# An antibody Fv against a phage protein

The starting design is an antibody Fv modelled against the strands and loops of a phage protein.

Target: MDRTRLANIAADITLKHFFTDNDVSVISRNFENGDYAVLIKHVDPRYEYGYEYMGIYNFNSVEVAKERHKIMLEVMAGERLIPDE

Starting design: VH: DVQLKQSGSSLVQPSQSLSVTCTVSGFPLRDYMIHWVRQSPGKGLEWLGVINNPTPLDYNAAFISRLSITKDNSKSQVFFKMNSLQARDTAIYYCARALGTVTKKTGRSYWGQGTSVTVSS VL: DIQVTQTPSSLSASLGGKVTITCKTSQDRKTYFAWYQHKPGKGPRLLIHYNSDLLPGIPSRFSGSGSGRDYSFSISNLEPEDIATYYCLQSSQGPTFGGGTKLEIK

Backbone model:
Amino acid sequence: MDRTRLANIAADITLKHFFTDNDVSVISRNFENGDYAVLIKHVDPRYEYGYEYMGIYNFNSVEVAKERHKIMLEVMAGERLIPDE
Amino acid sequence: DVQLKQSGSSLVQPSQSLSVTCTVSGFPLRDYMIHWVRQSPGKGLEWLGVINNPTPLDYNAAFISRLSITKDNSKSQVFFKMNSLQARDTAIYYCARALGTVTKKTGRSYWGQGTSVTVSS
Amino acid sequence: DIQVTQTPSSLSASLGGKVTITCKTSQDRKTYFAWYQHKPGKGPRLLIHYNSDLLPGIPSRFSGSGSGRDYSFSISNLEPEDIATYYCLQSSQGPTFGGGTKLEIK
Repeated sequence: MDRTRLANIAADITLKHFFTDNDVSVISRNFENGDYAVLIKHVDPRYEYGYEYMGIYNFNSVEVAKERHKIMLEVMAGERLIPDE
Repeated sequence: DVQLKQSGSSLVQPSQSLSVTCTVSGFPLRDYMIHWVRQSPGKGLEWLGVINNPTPLDYNAAFISRLSITKDNSKSQVFFKMNSLQARDTAIYYCARALGTVTKKTGRSYWGQGTSVTVSS
Repeated sequence: DIQVTQTPSSLSASLGGKVTITCKTSQDRKTYFAWYQHKPGKGPRLLIHYNSDLLPGIPSRFSGSGSGRDYSFSISNLEPEDIATYYCLQSSQGPTFGGGTKLEIK
């Protein structure tokens, strides 16, 4: 997946994050191995350990990125939890 | 099938380091958080920390100064290291993939078989 | 600093009987507990999540309840396979286990 697509997803998630009351953090990160991602952290006691992460990475396909982008928006809207698969 | 297999038991002298390897199969390690938990005679189960990619995302504050968790996604391996062991660190150490939410009901939380660690006094 | 107090530390009961284990949290906010069964030589097995929801394949003789700071877990119709140590877990960022309850069947 190209860098511009991931950057646009990160911008969209970050913008929309400011319009939710859910305990969601948006994390844009560069890793030492050269990978980069946008992640959400969702804090909710319905998770076994009280929180979960979901990420979209540079190595993900466009199809995976689009699916995860939709899921992240639904989580931020309070419509679902992060799936474990 | 989802499996987590841990490296074998060890005897450690005081002040030395513990290293445990957790090898996973049946799922892509890159996409999942791996938790570390220990069971000791004095304190029962204790959560130690969690890693996603490529570095730990969270730690138990009591262990952060001597704990290092890393992984190699291409080998499906997570590496747990704890420094400066003392007698109180004698425990069974586990890696685990947590169950998601009850609403997903995807089955089981998955645990390694455990690594028994004895710190000689 | 969340404290979770699990009582009792050990139990002895008869086959076919019922036992109840309690966890009390110092947290003053709404929370949820999970309950684990742990047998020697195996990893812990999650039985109940979200205070009362049984995982697939867990018999209905296991149950959980609670609210506020007080949470309980019960096993009815005790069977020999229920010999284990049981732990509660408070689902929070930086999760906290209870001290455990060793169940024996006389």

Numbering runs sequentially along each chain. All structures and effects on binding here are computed, not measured.

The two chains meet around the target loop from Pro45 to Tyr49, while heavy-chain CDR-H1 and CDR-H2 reach target Arg29, Phe31 and Tyr53. Heavy-chain Asp31 forms a salt bridge with target Arg68. Each trial mutates the parent sequence, meaning the best design so far.

## The target's strands and the loop beside them

Heavy-chain Thr55 hydrogen-bonds to target Arg29, and heavy-chain Thr103 has no steady contact. Is T55S with T103N affinity-enhancing, affinity-reducing or neutral? Affinity-reducing, by prediction. No reliable pose emerges. Serine keeps the hydroxyl, so the original contacts offer little explanation.

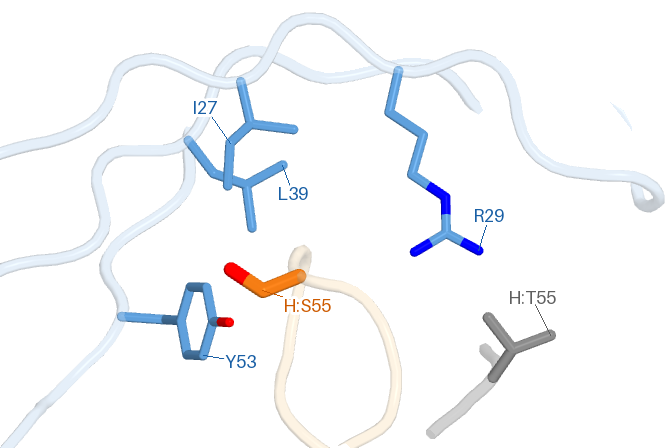
Heavy-chain T55S near target Arg29 and Tyr53, with the old side chain gray, the new one orange and target residues blue. These views use one predicted model apiece and draw its polar contacts as dashes; the text goes by what most predictions agree on, which may be fewer bonds.

Heavy-chain Met33 packs against target Glu52 and Tyr53, and heavy-chain Leu57 against Tyr53. What happens to affinity with M33G and L57T? Predicted affinity falls. The model cannot place the variant confidently, perhaps because both mutations strip hydrophobic cover from that tyrosine.

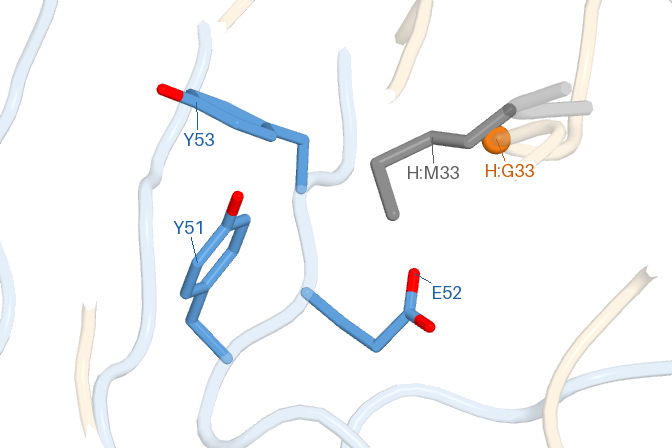
Heavy-chain M33G near target Tyr51, Glu52 and Tyr53.

Heavy-chain Asn52 grazes target Tyr53 and Tyr57, while light-chain Tyr32 rests on target Pro45. Does heavy-chain N52W with light-chain Y32F help or hurt? It hurts predicted binding. The pose becomes uncertain. Tryptophan may be too bulky here, though the lost tyrosine hydroxyl could also matter.

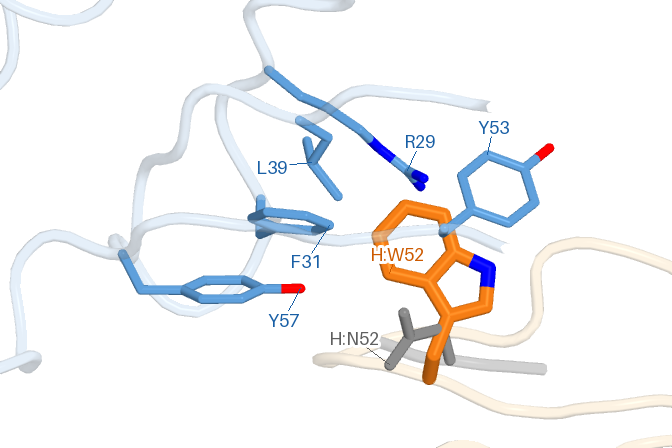
Heavy-chain N52W near target Tyr53 and Tyr57.

Heavy-chain Met33 lies against target Glu52 and Tyr53, and heavy-chain His35 against target Tyr49. Do M33R and H35E favour binding or disfavour it? They disfavour it in the model. No convincing complex forms, possibly because burying charges against aromatic rings is costly.

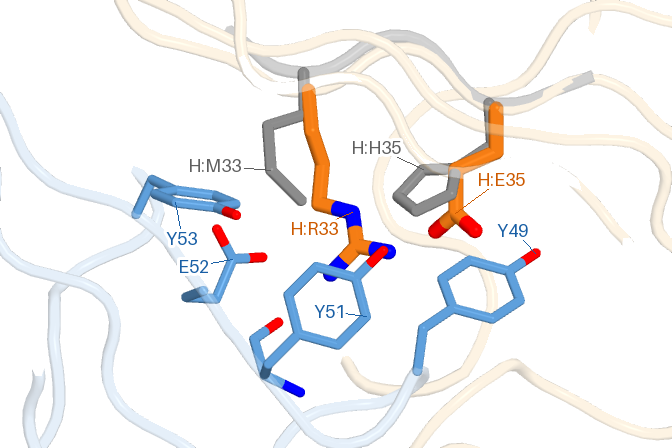
Heavy-chain M33R and H35E near target Tyr49, Glu52 and Tyr53.

Heavy-chain Lys104 has no lasting contact, and light-chain Gln93 packs against target Tyr51. With heavy-chain K104W and light-chain Q93Y, does binding drop? Yes, predicted binding drops. With no dependable pose, it is unclear whether either new ring is responsible.

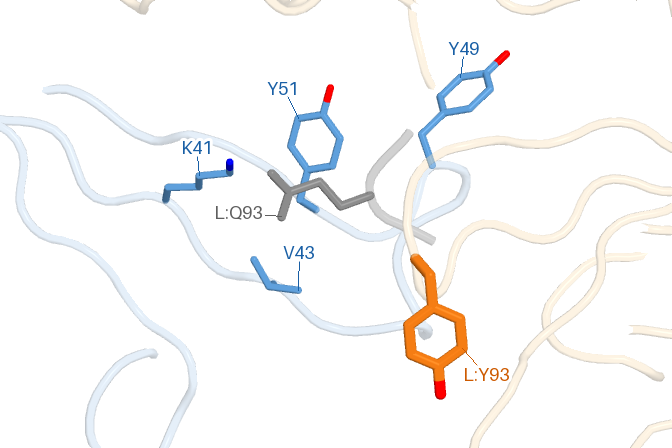
Light-chain Q93Y near target Tyr49 and Tyr51.

Light-chain Tyr50 packs against target Arg46, and light-chain Leu89 against target Tyr49. How would you categorise Y50R with L89I? As affinity-reducing, computationally. The placement is unreliable. Like charges near Arg46 or isoleucine's branching could contribute, but the trial cannot separate them.

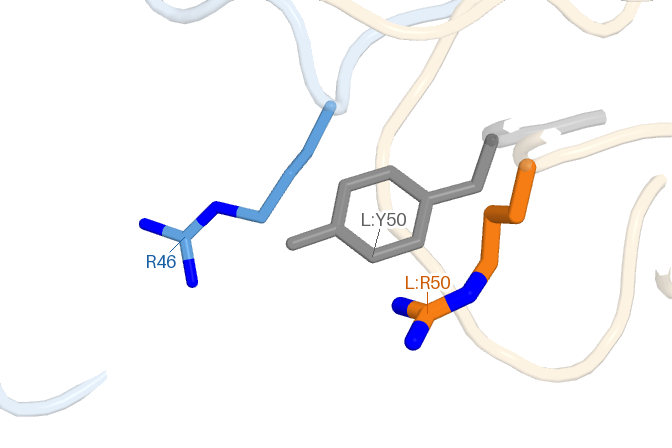
Light-chain Y50R near target Arg46.

Heavy-chain Pro54 sits on target Phe31, and light-chain Leu89 on target Tyr49. What do heavy-chain P54A and light-chain L89R do to affinity? Predicted affinity rises sharply, and this becomes the parent sequence. Ala54 packs against target Leu39 and Tyr53, while Arg89 hydrogen-bonds to the backbone of target Glu48.

Heavy-chain Arg30 and Asn52 also engage target Tyr53, although heavy-chain Thr55, heavy-chain Leu57 and light-chain Ser91 lose earlier contacts. Removing proline may let CDR-H2 settle better, but neither mutation can be credited alone.

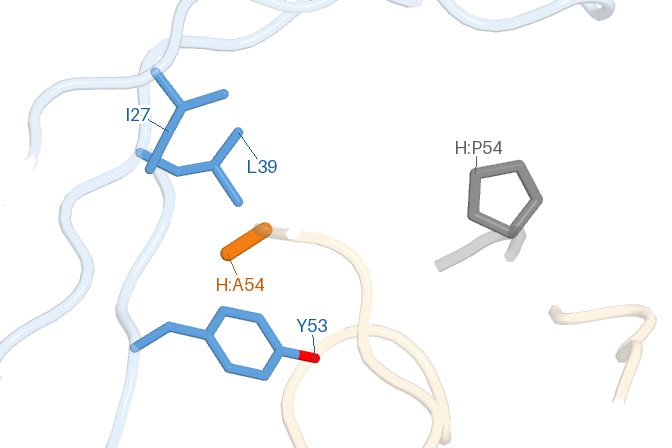
Heavy-chain P54A near target Ile27, Leu39 and Tyr53.

## The heavy-chain loops and their neighbours

Heavy-chain Asn53 now hydrogen-bonds with target Arg29, Tyr53 and Tyr57 and packs against Phe31 and Tyr53. Heavy-chain Leu99 touches target Glu48. Do N53G and L99P help or hurt? They are predicted to hurt. Pro99 still touches Glu48, but Gly53 only brushes Arg29 and Phe31. Losing asparagine's network probably outweighs a new salt bridge from heavy-chain Lys104 to target Asp84.

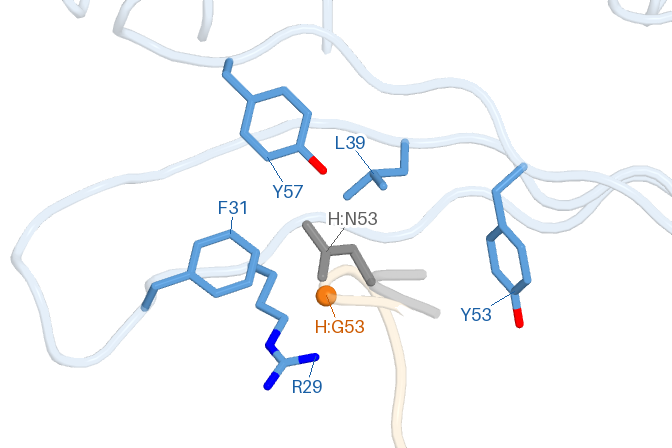
Heavy-chain N53G near target Arg29, Phe31, Tyr53 and Tyr57.

Heavy-chain Asn52 packs against target Tyr53, while light-chain Ser92 skims target Tyr49 and Gly50. Is binding favoured by heavy-chain N52D with light-chain S92T? It is strongly disfavoured in the prediction. The pose shifts, both new residues make only glancing contact, and heavy-chain Met33 leaves target Tyr51 and Glu52. Aspartate's charge may suit this largely aromatic patch poorly.

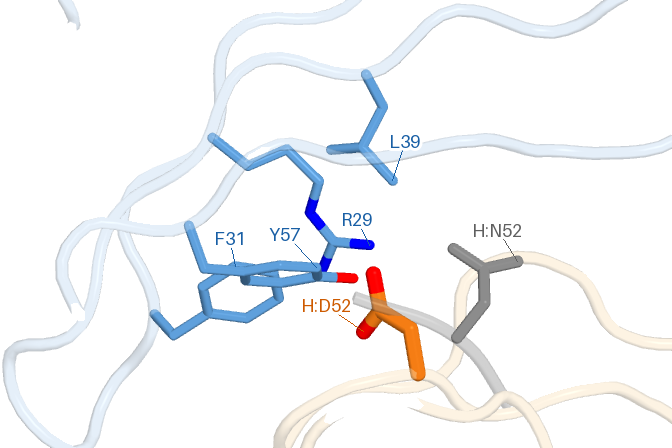
Heavy-chain N52D near target Phe31, Leu39 and Tyr57.

Heavy-chain Leu29 has no steady contact, whereas heavy-chain Arg30 makes a backbone hydrogen bond to target Tyr53 and packs against Tyr57 and Phe59. Does binding drop with L29F and R30K? Yes, modelled binding drops. Phe29 gains no contact, and Lys30 keeps only Phe59. Arginine's flat guanidinium may fit these rings better, though Phe29 could also disturb the loop.

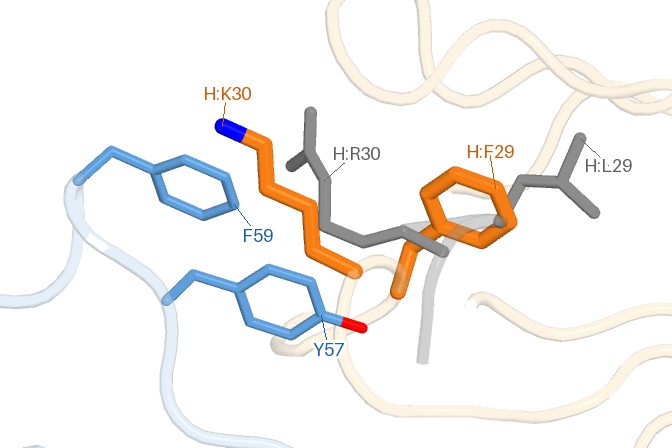
Heavy-chain R30K and L29F near target Tyr57 and Phe59.

Heavy-chain Tyr32 hydrogen-bonds with target Tyr53 and the Asp84 backbone, and heavy-chain Lys105 grazes target Asp84 and Glu85. Is Y32T with K105Y enhancing, reducing or neutral? Strongly affinity-reducing, by prediction. Tyr105 finds target Arg80 and new polar contacts appear elsewhere, but Thr32 holds nothing steadily, and neighbouring contacts with target Glu52 and Tyr53 vanish. Threonine is probably too short to bridge these regions.

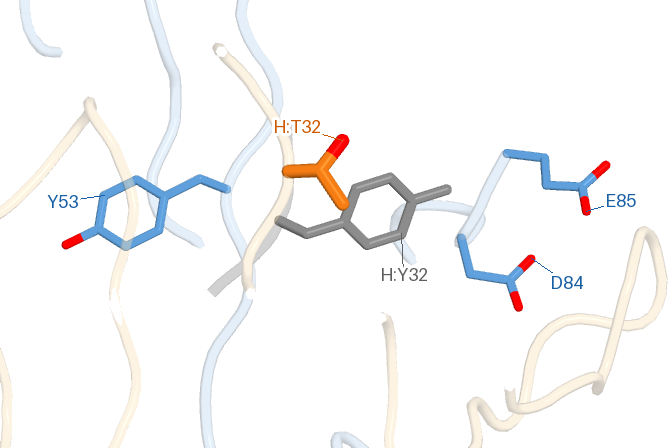
Heavy-chain Y32T near target Tyr53, Asp84 and Glu85.

## Around the target's Pro45 to Gly50 loop

Heavy-chain Thr106 has no stable contact, and light-chain Arg89 bonds to the backbone of target Glu48. What happens with heavy-chain T106V and light-chain R89F? Predicted affinity holds about steady, and the parent sequence stays. Val106 grazes target Asp84, while Phe89 and light-chain Ser91 pack against target Tyr49. Aromatic packing may compensate for the lost hydrogen bond.

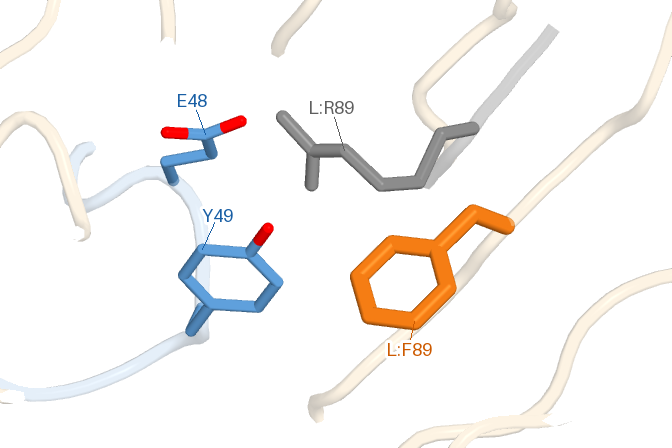
Light-chain R89F near target Glu48 and Tyr49.

Light-chain Tyr50 rests on target Arg46, while light-chain Ser91 touches target Pro45 and hydrogen-bonds to its backbone. Do Y50R and S91Y help or hurt? They help predicted binding, giving a new parent sequence. Tyr91 keeps the bond and extends its packing to target Gly50. Arg50 packs against Pro45, despite the like charge of Arg46 nearby.

Heavy-chain Gly100 and Val102 gain backbone-to-backbone bonds with target Glu48 and Arg46, respectively, while CDR-H2 loses some packing. A better-seated target loop may explain the gain. Y50R also appeared in a losing pair, so its own contribution is unclear.

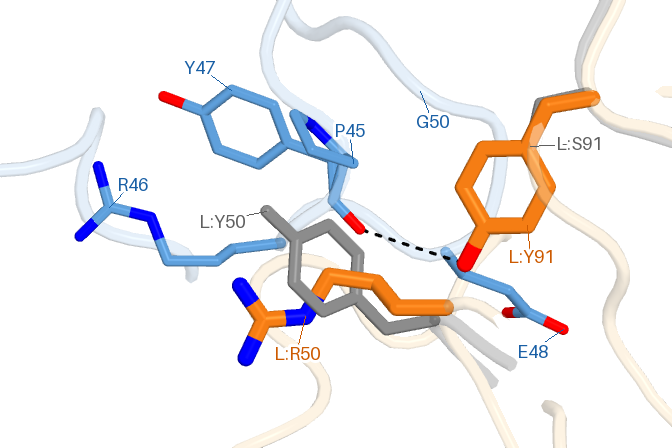
Light-chain S91Y and Y50R near target Pro45, Arg46 and Gly50.

Light-chain Arg89 holds the target's Glu48 backbone and Tyr49, and light-chain Tyr91 holds its Pro45 and Gly50. Do R89L and Y91S favour binding? They strongly disfavour it in the model. No trustworthy pose remains, plausibly because both reversions loosen the grip on the same loop.

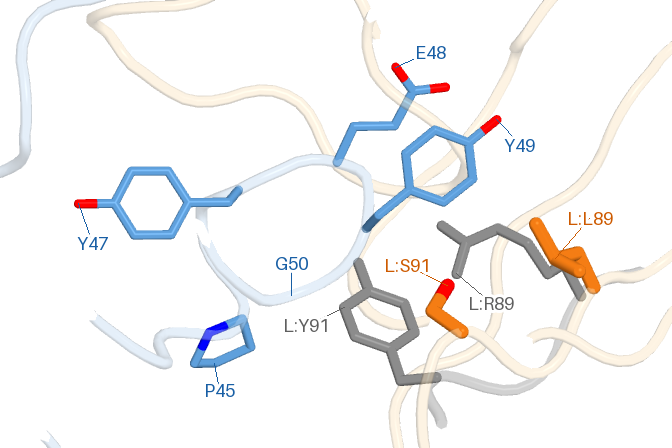
Light-chain Y91S and R89L near target Pro45, Glu48, Tyr49 and Gly50.

Heavy-chain Ala54 packs against target Tyr53, and heavy-chain Gly100 pairs with the backbone of target Glu48. With A54P and G100T, does binding drop? Yes, predicted binding drops steeply. The model finds no secure placement. Both mutations restrict backbone freedom and may distort their loops.

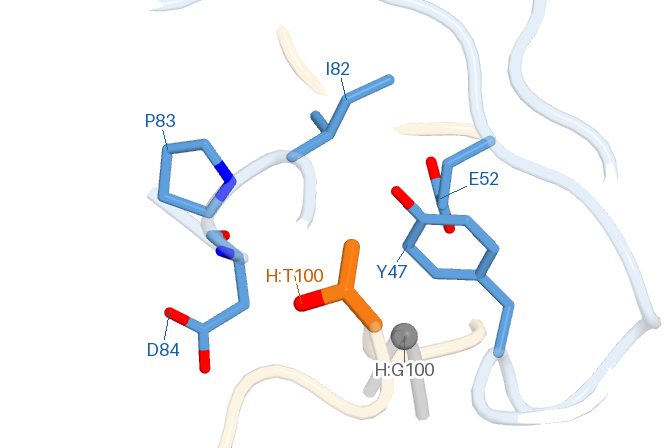
Heavy-chain G100T near target Tyr47, Glu52 and Asp84.

Heavy-chain Pro56 has no steady contact, while light-chain Tyr91 covers target Pro45 and Gly50. How would you categorise heavy-chain P56I with light-chain Y91S? As strongly affinity-reducing, by prediction. Ile56 reaches target Ile27, and Ser91 bonds to the target's Pro45 and Tyr47 backbones but loses Gly50. Heavy-chain Asn53 also releases target Arg29 and Phe31. Lost ring packing, a rearranged CDR-H2 or both could be responsible.

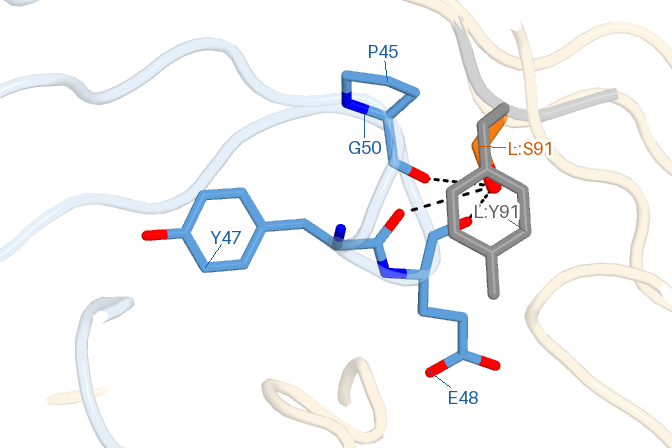
Light-chain Y91S near target Pro45, Tyr47 and Gly50.

## What this target wants

The best design carries heavy-chain P54A and light-chain Y50R, L89R and S91Y. Its predicted binding is far better than the start's, with moderate confidence in the interface.

Final design: VH: DVQLKQSGSSLVQPSQSLSVTCTVSGFPLRDYMIHWVRQSPGKGLEWLGVINNATPLDYNAAFISRLSITKDNSKSQVFFKMNSLQARDTAIYYCARALGTVTKKTGRSYWGQGTSVTVSS VL: DIQVTQTPSSLSASLGGKVTITCKTSQDRKTYFAWYQHKPGKGPRLLIHRNSDLLPGIPSRFSGSGSGRDYSFSISNLEPEDIATYYCRQYSQGPTFGGGTKLEIK

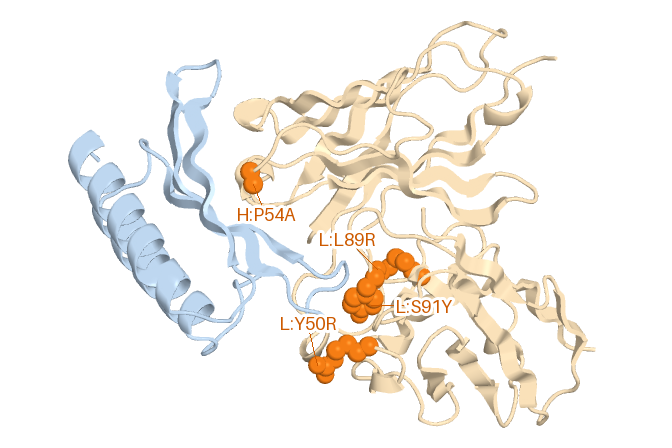
The whole final complex, with the target pale blue, the binder pale orange and the changed side chains as orange spheres.

Because mutations came in pairs, individual preferences remain inferences. Around the target's Pro45 to Gly50 loop, the predictions favour tyrosine at light-chain 91, arginine or possibly phenylalanine at light-chain 89, and glycine at heavy-chain 100, where CDR-H3 pairs with the target backbone.

Around target Tyr53, they favour small alanine at heavy-chain 54, neutral asparagines at 52 and 53, and hydrophobic methionine at 33. Heavy-chain Arg30 covers target Tyr57 and Phe59, Asp31 pairs with target Arg68, and Tyr32 reaches target Asp84.

The predictions discourage new charges at heavy-chain 33, 35 and 52, a bulky ring at 52, proline at 54, and shortening the side chains that carry these contacts.